Interviewer: We start with an antibody Fv against an N-acetyltransferase domain-containing protein, with each chain numbered sequentially.

Target: MASTDEQHLAAPVPELHGDGIRLRMWDADSDADVADWLRGITDPEFQRWNTPLKPVTDLDSARESLRTKARETVEGTSVTYCVVDATSGAVLGSIGLQAIEPVLSVGRVGYWVLPEARGRRVAVRALNLASRWAHTQLRLHRLELGHALGHDASCRVAELCGYRYEGTLRGAMFASGRHDDFRDVHLHGRLATDPVPS

Starting design: VH: EVQLVESGGGLVQPGGSLRLSCAASGFTDSNYEIHWVRQAPGKGLEWVASIFLLRGLTYYADSVKGRFTISADTSKNTAYLQMNSLRAEDTAVYYCARDERRKLIPSLGMAYWGQGTLVTVSS VL: DIQMTQSPSSLSASVGDRVTITCRASQSIDDFLAWYQQKPGKAPKLLIYSASYLASGVPSRFSGSRSGTDFTLTISSLQPEDFATYYCQQYYGNGYTFGQGTKVEIK

Folding the sequences together gives this model.
């Protein structure tokens, strides 16, 4: 029968389904996906609370960003999902699991929601779905979520999904679109042994 | 090439103990789970226990909790099932199985199986 | 505890027939379901993972699908080597559960 040398995975990660949404891989070869990725990363509300290390400013850099995310997923260092409406297929946002450290059994979660999809509990639904998968399928004990101090919506999403507040990290992220300006971060954590949120 | 070989089966009296071994070859890391799955004569498959080797996390079916212990010696690429307080209903062929993973992503079900070792619990 | 209810328990079919086997989960398990084939005296063999993806080396006449909590294994044109017992298995939670099996016999 097939050996390990001949066995090929059909996909690097499974699609996840639940609560009216589907988490699928972003497709760097889809012009529509590249455009939605760019739209999310350049959205003013996203940029108010996040200052990326590598800016994504046009379709070419967006495509390269998605190609990098795909490679990181194959390598197992991060997973980046496209959040879509299960009925319409419309892209609603993105959720990812970064800085996966298997020996330490920890990963860091981040997400964003497109402007037209805000206020529909998309972040809560996606975070619950991804968290369950990370704990039960990736066997990660600890998941971390950090957000800029003052980002009340992100704080509420974390709490609703069982990510408990653990402290404020001084100067722990870039601010104001600049790499020489810093802001404080609320750190939240969730353990595999915590009660499952309802 | 991935191979799994079970050993340690045999005849044992009720209340007795046995230790099964699952020797794995062809692996280069500990980023996978080893499973024990049993099949009573003429019956279906029943999951017994699992261990995630990288972190030593263990999981048990309710029918064996408190009586069976799964463990591993990663230096020998070997998993063990210590079976205590054996009962007649534990009589089965015990298979060792392994999932397919790349680093942590994803689990593909139990892709590799040994040939099984027979445990008979009888007076 | 997630229960997997498999039907039918057995079926008789001829070479060339289309065969379907159903497995129902007692709760939502997303696509975290696998199908196995087992021939007498042999270890099980993985056929399908993630509800619908063929394992390496599995013939294309096998397919899997999901509708809600109902999962279906289909063999489009039964071959002599396909007479076996088939099991579904969930891997959604921390533990695992097999269905009770479906024996496919020669008519």
């Amino acid at each position: 029968m097939a050996s390990t040398d001949e066995q090929h995975l059909a996909a690097p990660v499974p699609e996840l389904h639940g609560d009216g949404i589907r988490l699928r891989m972003w497709d760097a070869d889809s012009d529509a996906d590249v455009a939605d990725w760019l739209r999310g990363i350049t959205d003013p509300e996203f940029q108010r609370w996040n200052t990326p290390l590598k800016p994504v400013t046009d379709l070419d850099s967006a495509r390269e960003s998605l190609r990098t995310k795909a490679r990181e997923t194959v390598e197992g260092t991060s997973v980046t999902y496209c959040v879509v409406d299960a009925t319409s297929g419309a892209v609603l946002g993105s959720i990812g699991l970064q800085a996966i450290e298997p020996v330490l059994s920890v990963g860091r979660v981040g997400y964003w929601v497109l402007p037209e999809a805000r206020g529909r509990r998309v972040a809560v639904r996606a975070l619950n779905l991804a968290s369950r998968w990370a704990h039960t399928q990736l066997r990660l004990h600890r998941l971390e979520l950090g957000h800029a101090l003052g980002h009340d919506a992100s704080c509420r999403v974390a709490e609703l999904c069982g990510y408990r507040y653990e402290g404020t990290l001084r100067g722990a992220m870039f601010a104001s679109g600049r790499h020489d300006d810093f802001r404080d971060v609320h750190l939240h954590g969730r353990l595999a042994t915590d009660p499952v949120p309802s | 090439e991935v191979q799994l070989v079970e050993s340690g089966g045999g005849l044992v009296q009720p209340g007795g103990s046995l230790r099964l071994s699952c020797a794995a070859s062809g692996f280069t890391d500990s980023n996978y789970e080893i499973h024990w799955v049993r099949q009573a004569p003429g019956k279906g498959l029943e999951w017994v226990a699992s261990i995630f080797l990288l972190r030593g996390l263990t999981y048990y079916a309710d029918s064996v909790k408190g009586r069976f212990t799964i463990s591993a010696d990663t230096s020998k690429n070997t998993a063990y099932l210590q079976m205590n307080s054996l009962r007649a209903e534990d009589t089965a062929v015990y298979y060792c199985a392994r999932d397919e993973r790349r680093k942590l992503i994803p689990s593909l079900g139990m892709a590799y199986w040994g040939q099984g070792t027979l445990v008979t619990v009888s007076s | 505890d997630i229960q997997m209810t498999q039907s039918p328990s057995s079926l008789s079919a001829s070479v060339g027939d289309r065969v379907t086997i159903t497995c129902r989960a007692s709760q939502s398990i997303d696509d975290f379901l696998a199908w196995y084939q087992q021939k007498p005296g042999k270890a099980p063999k993985l056929l399908i993972y993630s509800a619908s993806y063929l394992a390496s080396g599995v013939p294309s006449r096998f397919s899997g699908s999901r509708s809600g909590t109902d999962f279906t294994l289909t063999i489009s044109s039964l071959q002599p080597e396909d007479f076996a017992t088939y099991y579904c298995q969930q891997y959604y939670g921390n533990g695992y559960t097999f269905g009770q099996g479906t024996k496919v016999e020669i008519k």

How does it sit?

Designer: Every structure and binding outcome here is computed, not measured. Heavy E33 forms a salt bridge with target R139, which also hydrogen-bonds to heavy Y59 and light N94 and Y96. CDR-H3 lies along the target's N-terminal loop and reaches its E75 and G76. In CDR-L1, light F32 rests against target P14, L16, W133 and Q137.

Interviewer: What does light F32Y do?

Designer: It is predicted to bind more weakly, and no reliable pose emerges. The added hydroxyl may be hard to accommodate among the ring's largely nonpolar neighbours.

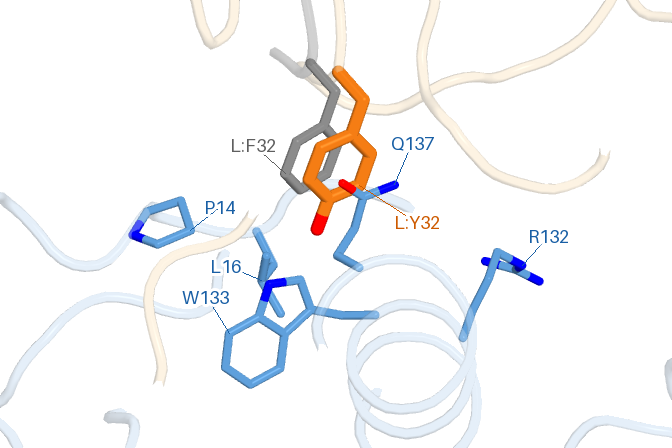
Light F32Y near target P14, L16, W133 and Q137, with the old side chain gray, the new one orange and target residues blue. These views use one predicted model apiece and draw its polar contacts as dashes; the discussion ignores those that don't recur across predictions.

Interviewer: And its neighbour, light D31H?

Designer: Predicted binding is reduced. The aspartate hydrogen-bonds to target H17, while histidine leaves the pose uncertain. A bulkier ring may fit poorly there.

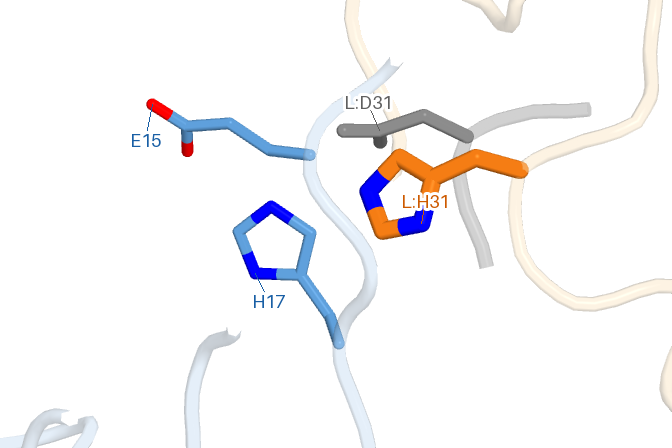
Light D31H beside target E15 and H17.

Interviewer: What about heavy S107N, in CDR-H3?

Designer: Predicted binding is improved, making this the incumbent, the best design so far. Serine only grazes target Q137, asparagine has no lasting contact, and heavy R102 leaves target L9. The contacts don't explain the gain.

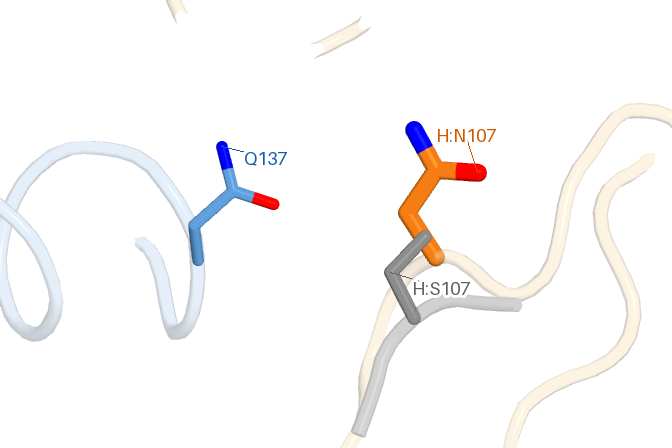
Heavy S107N with target Q137.

Interviewer: Next door, heavy L108R?

Designer: Predicted binding is essentially unchanged, so the incumbent stays. Leucine brushes target A11, whereas arginine hydrogen-bonds to target Q137 and the T136 backbone. But it nears the positive target R139, and other CDR-H3 packing is lost, which may cancel the benefit.

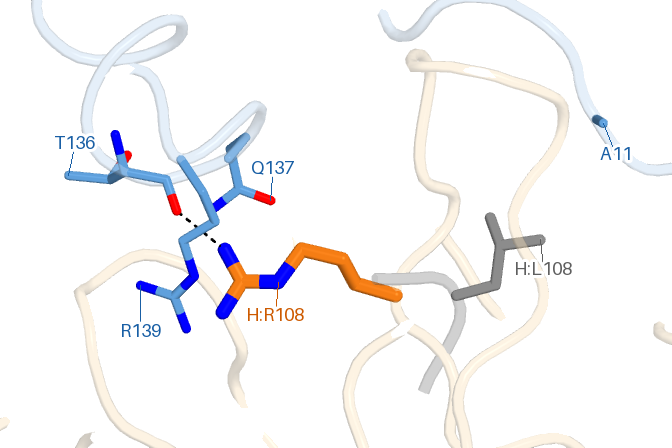
Heavy L108R with target A11, T136, Q137 and R139.

Interviewer: How does heavy R102Q fare?

Designer: It is predicted to bind more tightly and is carried forward. Arginine packs against and hydrogen-bonds to target H8; glutamine finds no consistent partner in this model. Heavy I105 also loses target P12, so the contacts leave the improvement unexplained.

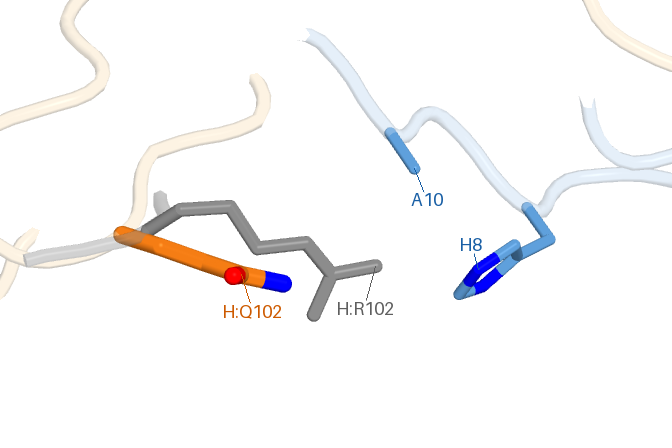
Heavy R102Q near target H8 and A10.

Interviewer: And heavy I105L, in the same loop?

Designer: Predicted binding is sharply reduced. Isoleucine packs against target A11, while leucine only skims target V13, T73 and L138. Light Y92 also loses a backbone hydrogen bond to target R132. The two side chains are isomers, so shape probably matters here.

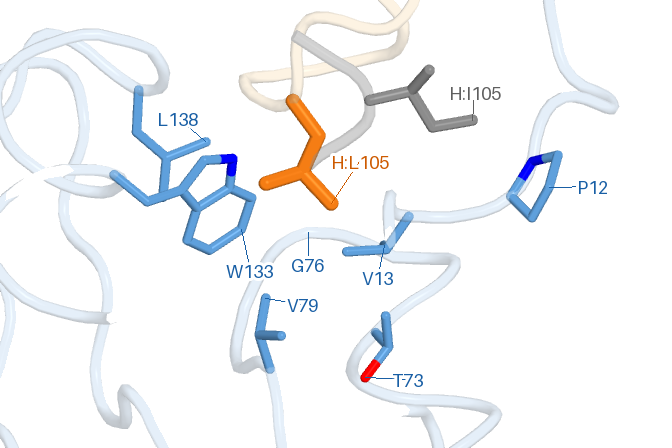
Heavy I105L among target V13, T73 and L138.

Interviewer: What happens with heavy L104P?

Designer: It is predicted to bind much more weakly. Leucine nestles among target T73, G76, V79, I100 and L138. Proline keeps the first three but misses I100 and L138. It probably underfills this hydrophobic patch and may also constrain the loop.

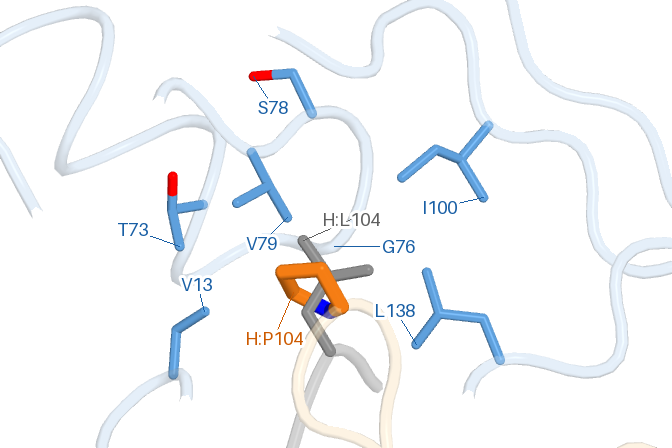
Heavy L104P among target T73, G76, V79, I100 and L138.

Interviewer: Over in CDR-H1, heavy E33W?

Designer: Predicted binding is greatly reduced. Glutamate pairs with target R139; tryptophan cannot form that salt bridge, and the model settles on no dependable pose. Lost charge and added bulk may both contribute.

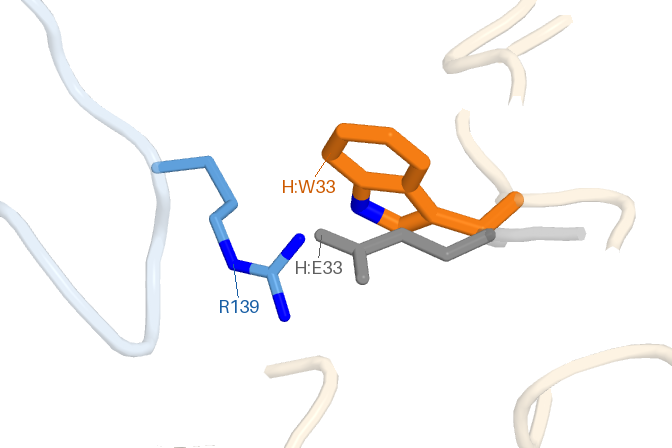
Heavy E33W with target R139.

Interviewer: Back in CDR-H3, heavy P106V?

Designer: This variant is predicted to bind more tightly and becomes the incumbent. Proline touches target P14 and Q137, while valine lies against target V13 and P14. Heavy I105 also gains packing with target G76 and V79. Replacing proline may let the loop settle onto these nonpolar surfaces.

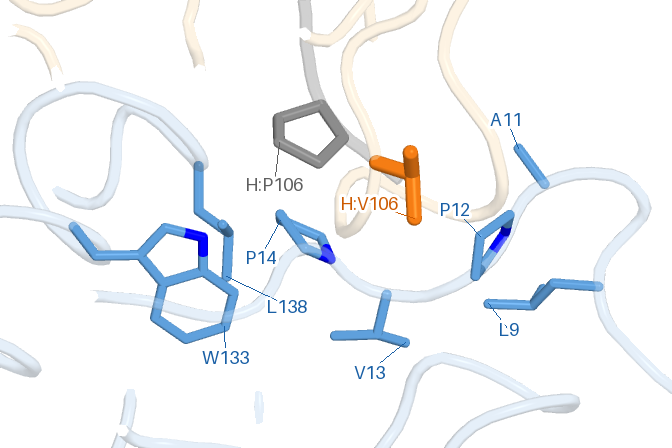
Heavy P106V beside target V13 and P14.

Interviewer: What about heavy L54Q+V106Q?

Designer: Together they are predicted to bind far more weakly. In CDR-H2, heavy L54 packs against target P102 and V103, which glutamine hardly reaches, and heavy R55 loses its hydrogen bond to that valine's backbone. Heavy Q106 keeps target V13 and P14 and adds P12. Both substitutions put polar groups against nonpolar surfaces, a plausible cost, but their effects can't be separated.

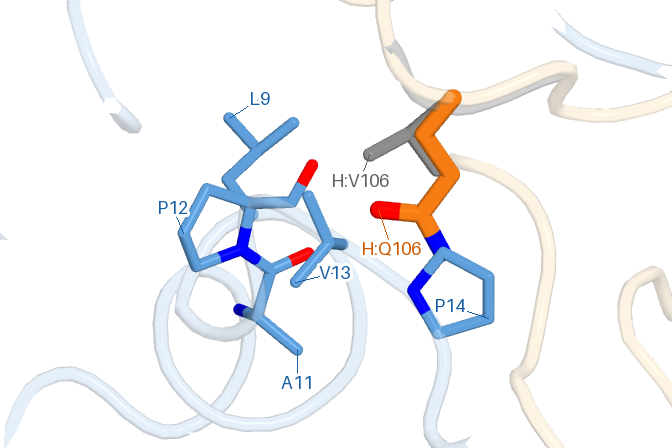
Heavy V106Q beside target P12, V13 and P14.

Interviewer: And heavy Q102Y?

Designer: Predicted binding is reduced. In the current incumbent, glutamine lies along target L9, A10 and A11, hydrogen-bonding to both alanine backbones. Tyrosine instead packs against target V74 and bonds to its backbone, while heavy R55 loses its bond to target V103. A neutral amide seems well suited to holding the N-terminal loop.

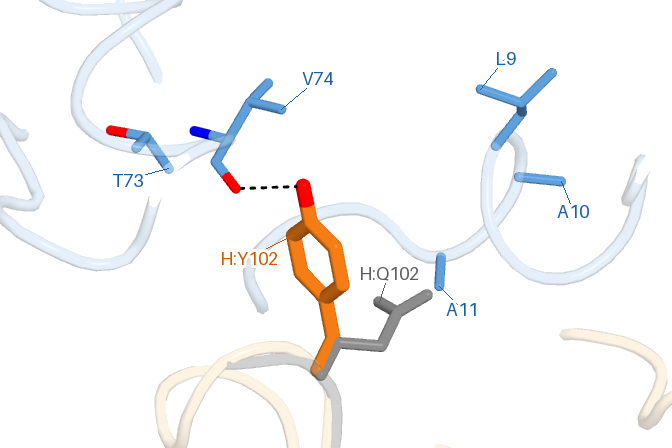
Heavy Q102Y with target L9, A10, A11 and V74.

Interviewer: In CDR-L3, what does light Y96I do?

Designer: It leaves predicted binding about the same and isn't kept. Tyrosine hydrogen-bonds to target R139, and isoleucine makes no persistent contact. That bond looks dispensable, perhaps because the arginine has other partners.

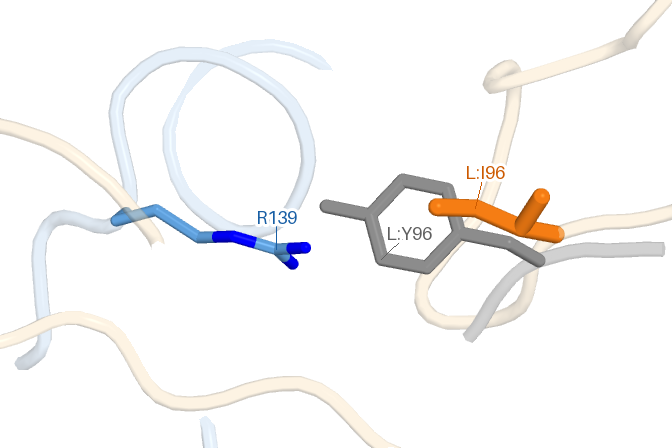
Light Y96I with target R139.

Interviewer: How about heavy E33L?

Designer: The design is predicted to bind more weakly. Leucine packs against target R139 in place of the salt bridge. The pose shifts: heavy Y59 gains a hydrogen bond to that arginine, but heavy R101 loses one to the target's Q137 backbone. With tryptophan also unfavorable, the negative charge probably matters.

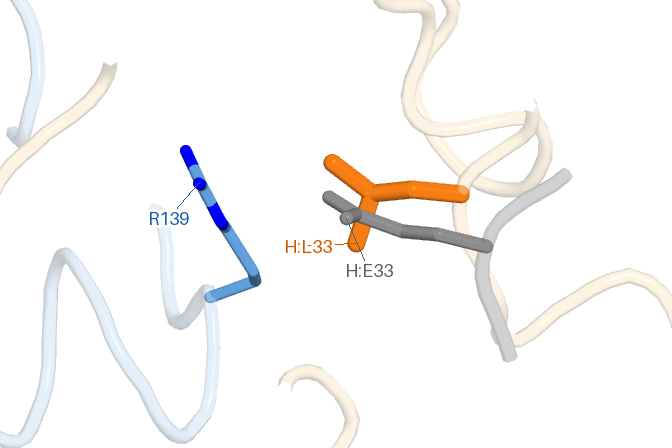
Heavy E33L with target R139.

Interviewer: What comes of light D31S+Y92D?

Designer: Predicted binding is improved, and the pair enters the incumbent. Light D31 by now scarcely touches target H17, and serine is similar. Light Y92 packs against and hydrogen-bonds to target R132, with a backbone bond to target Q137; aspartate trades these for a salt bridge with R132. Charge pairing could explain the gain, but neither substitution is tested alone.

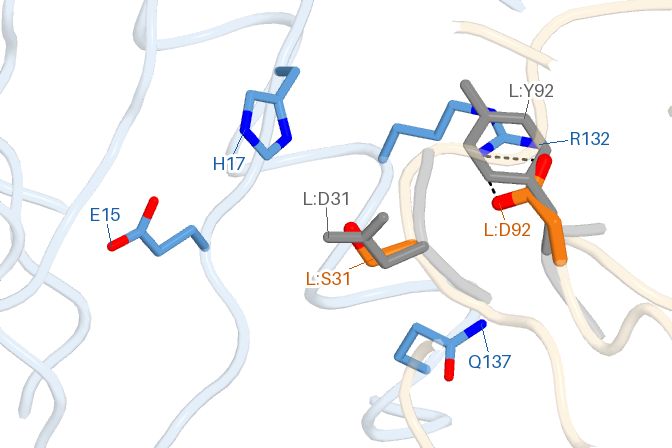
Light D31S+Y92D with target H17, R132 and Q137.

Interviewer: And light F32D?

Designer: Predicted binding is greatly reduced. Phenylalanine covers target P14, L16 and Q137, whereas aspartate just grazes Q137. Taken with the tyrosine trial, this suggests the site prefers a large, wholly nonpolar side chain.

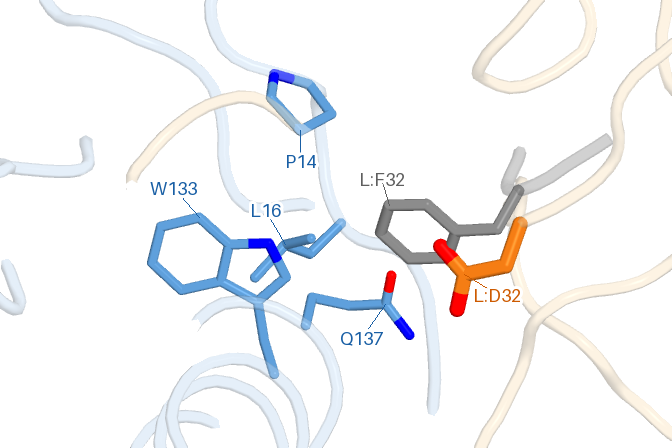
Light F32D near target P14, L16, W133 and Q137.

Interviewer: What about heavy I105T?

Designer: It is predicted to bind much more weakly. Isoleucine now spans target V13, G76 and V79, and threonine retains only V79. Threonine branches similarly but is smaller and polar. Since leucine also fares badly, both shape and hydrophobic bulk seem to count.

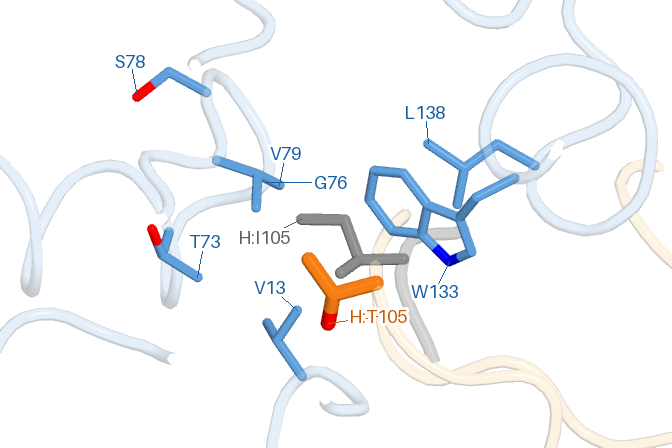
Heavy I105T among target V13, G76 and V79.

Interviewer: Which design comes out best overall?

Designer: The one with heavy R102Q+P106V+S107N and light D31S+Y92D. It is predicted to bind far more tightly than the start, with a confidently modelled interface.

Final design: VH: EVQLVESGGGLVQPGGSLRLSCAASGFTDSNYEIHWVRQAPGKGLEWVASIFLLRGLTYYADSVKGRFTISADTSKNTAYLQMNSLRAEDTAVYYCARDERQKLIVNLGMAYWGQGTLVTVSS VL: DIQMTQSPSSLSASVGDRVTITCRASQSIDSFLAWYQQKPGKAPKLLIYSASYLASGVPSRFSGSRSGTDFTLTISSLQPEDFATYYCQQYDGNGYTFGQGTKVEIK

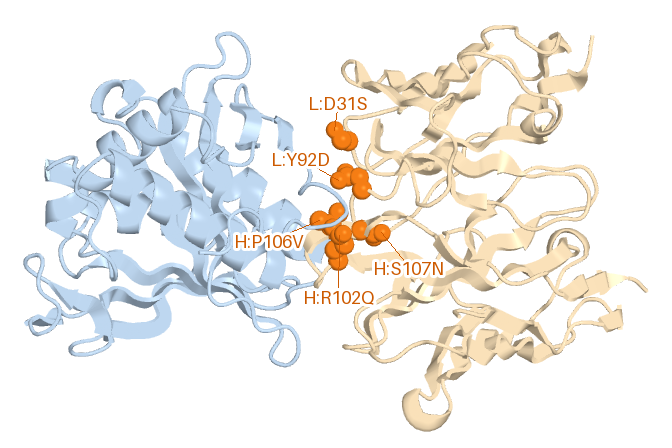
The final complex, with the target pale blue, the binder pale orange and side chains that differ from the start as orange spheres.

Interviewer: So what does this target want from a binder?

Designer: The predictions favor hydrophobic packing flanked by acidic partners for the target's arginines. They favor heavy E33 opposite target R139 and, less certainly because it arrives in a pair, light D92 opposite target R132.

For packing, they favor light F32 over target P14 and L16, heavy L104 by target L138, heavy I105 against target V13, G76 and V79, and heavy V106 on target V13 and P14. Heavy Q102 supplies an amide for the target's N-terminal backbone, and heavy N107 is favored for unclear reasons.

They disfavor losing the charge at heavy 33, adding polarity at light 32, histidine at light 31, proline at heavy 104, and even modest changes at heavy 105. Extra hydrogen bonds alone, as with heavy L108R, need not improve predicted binding.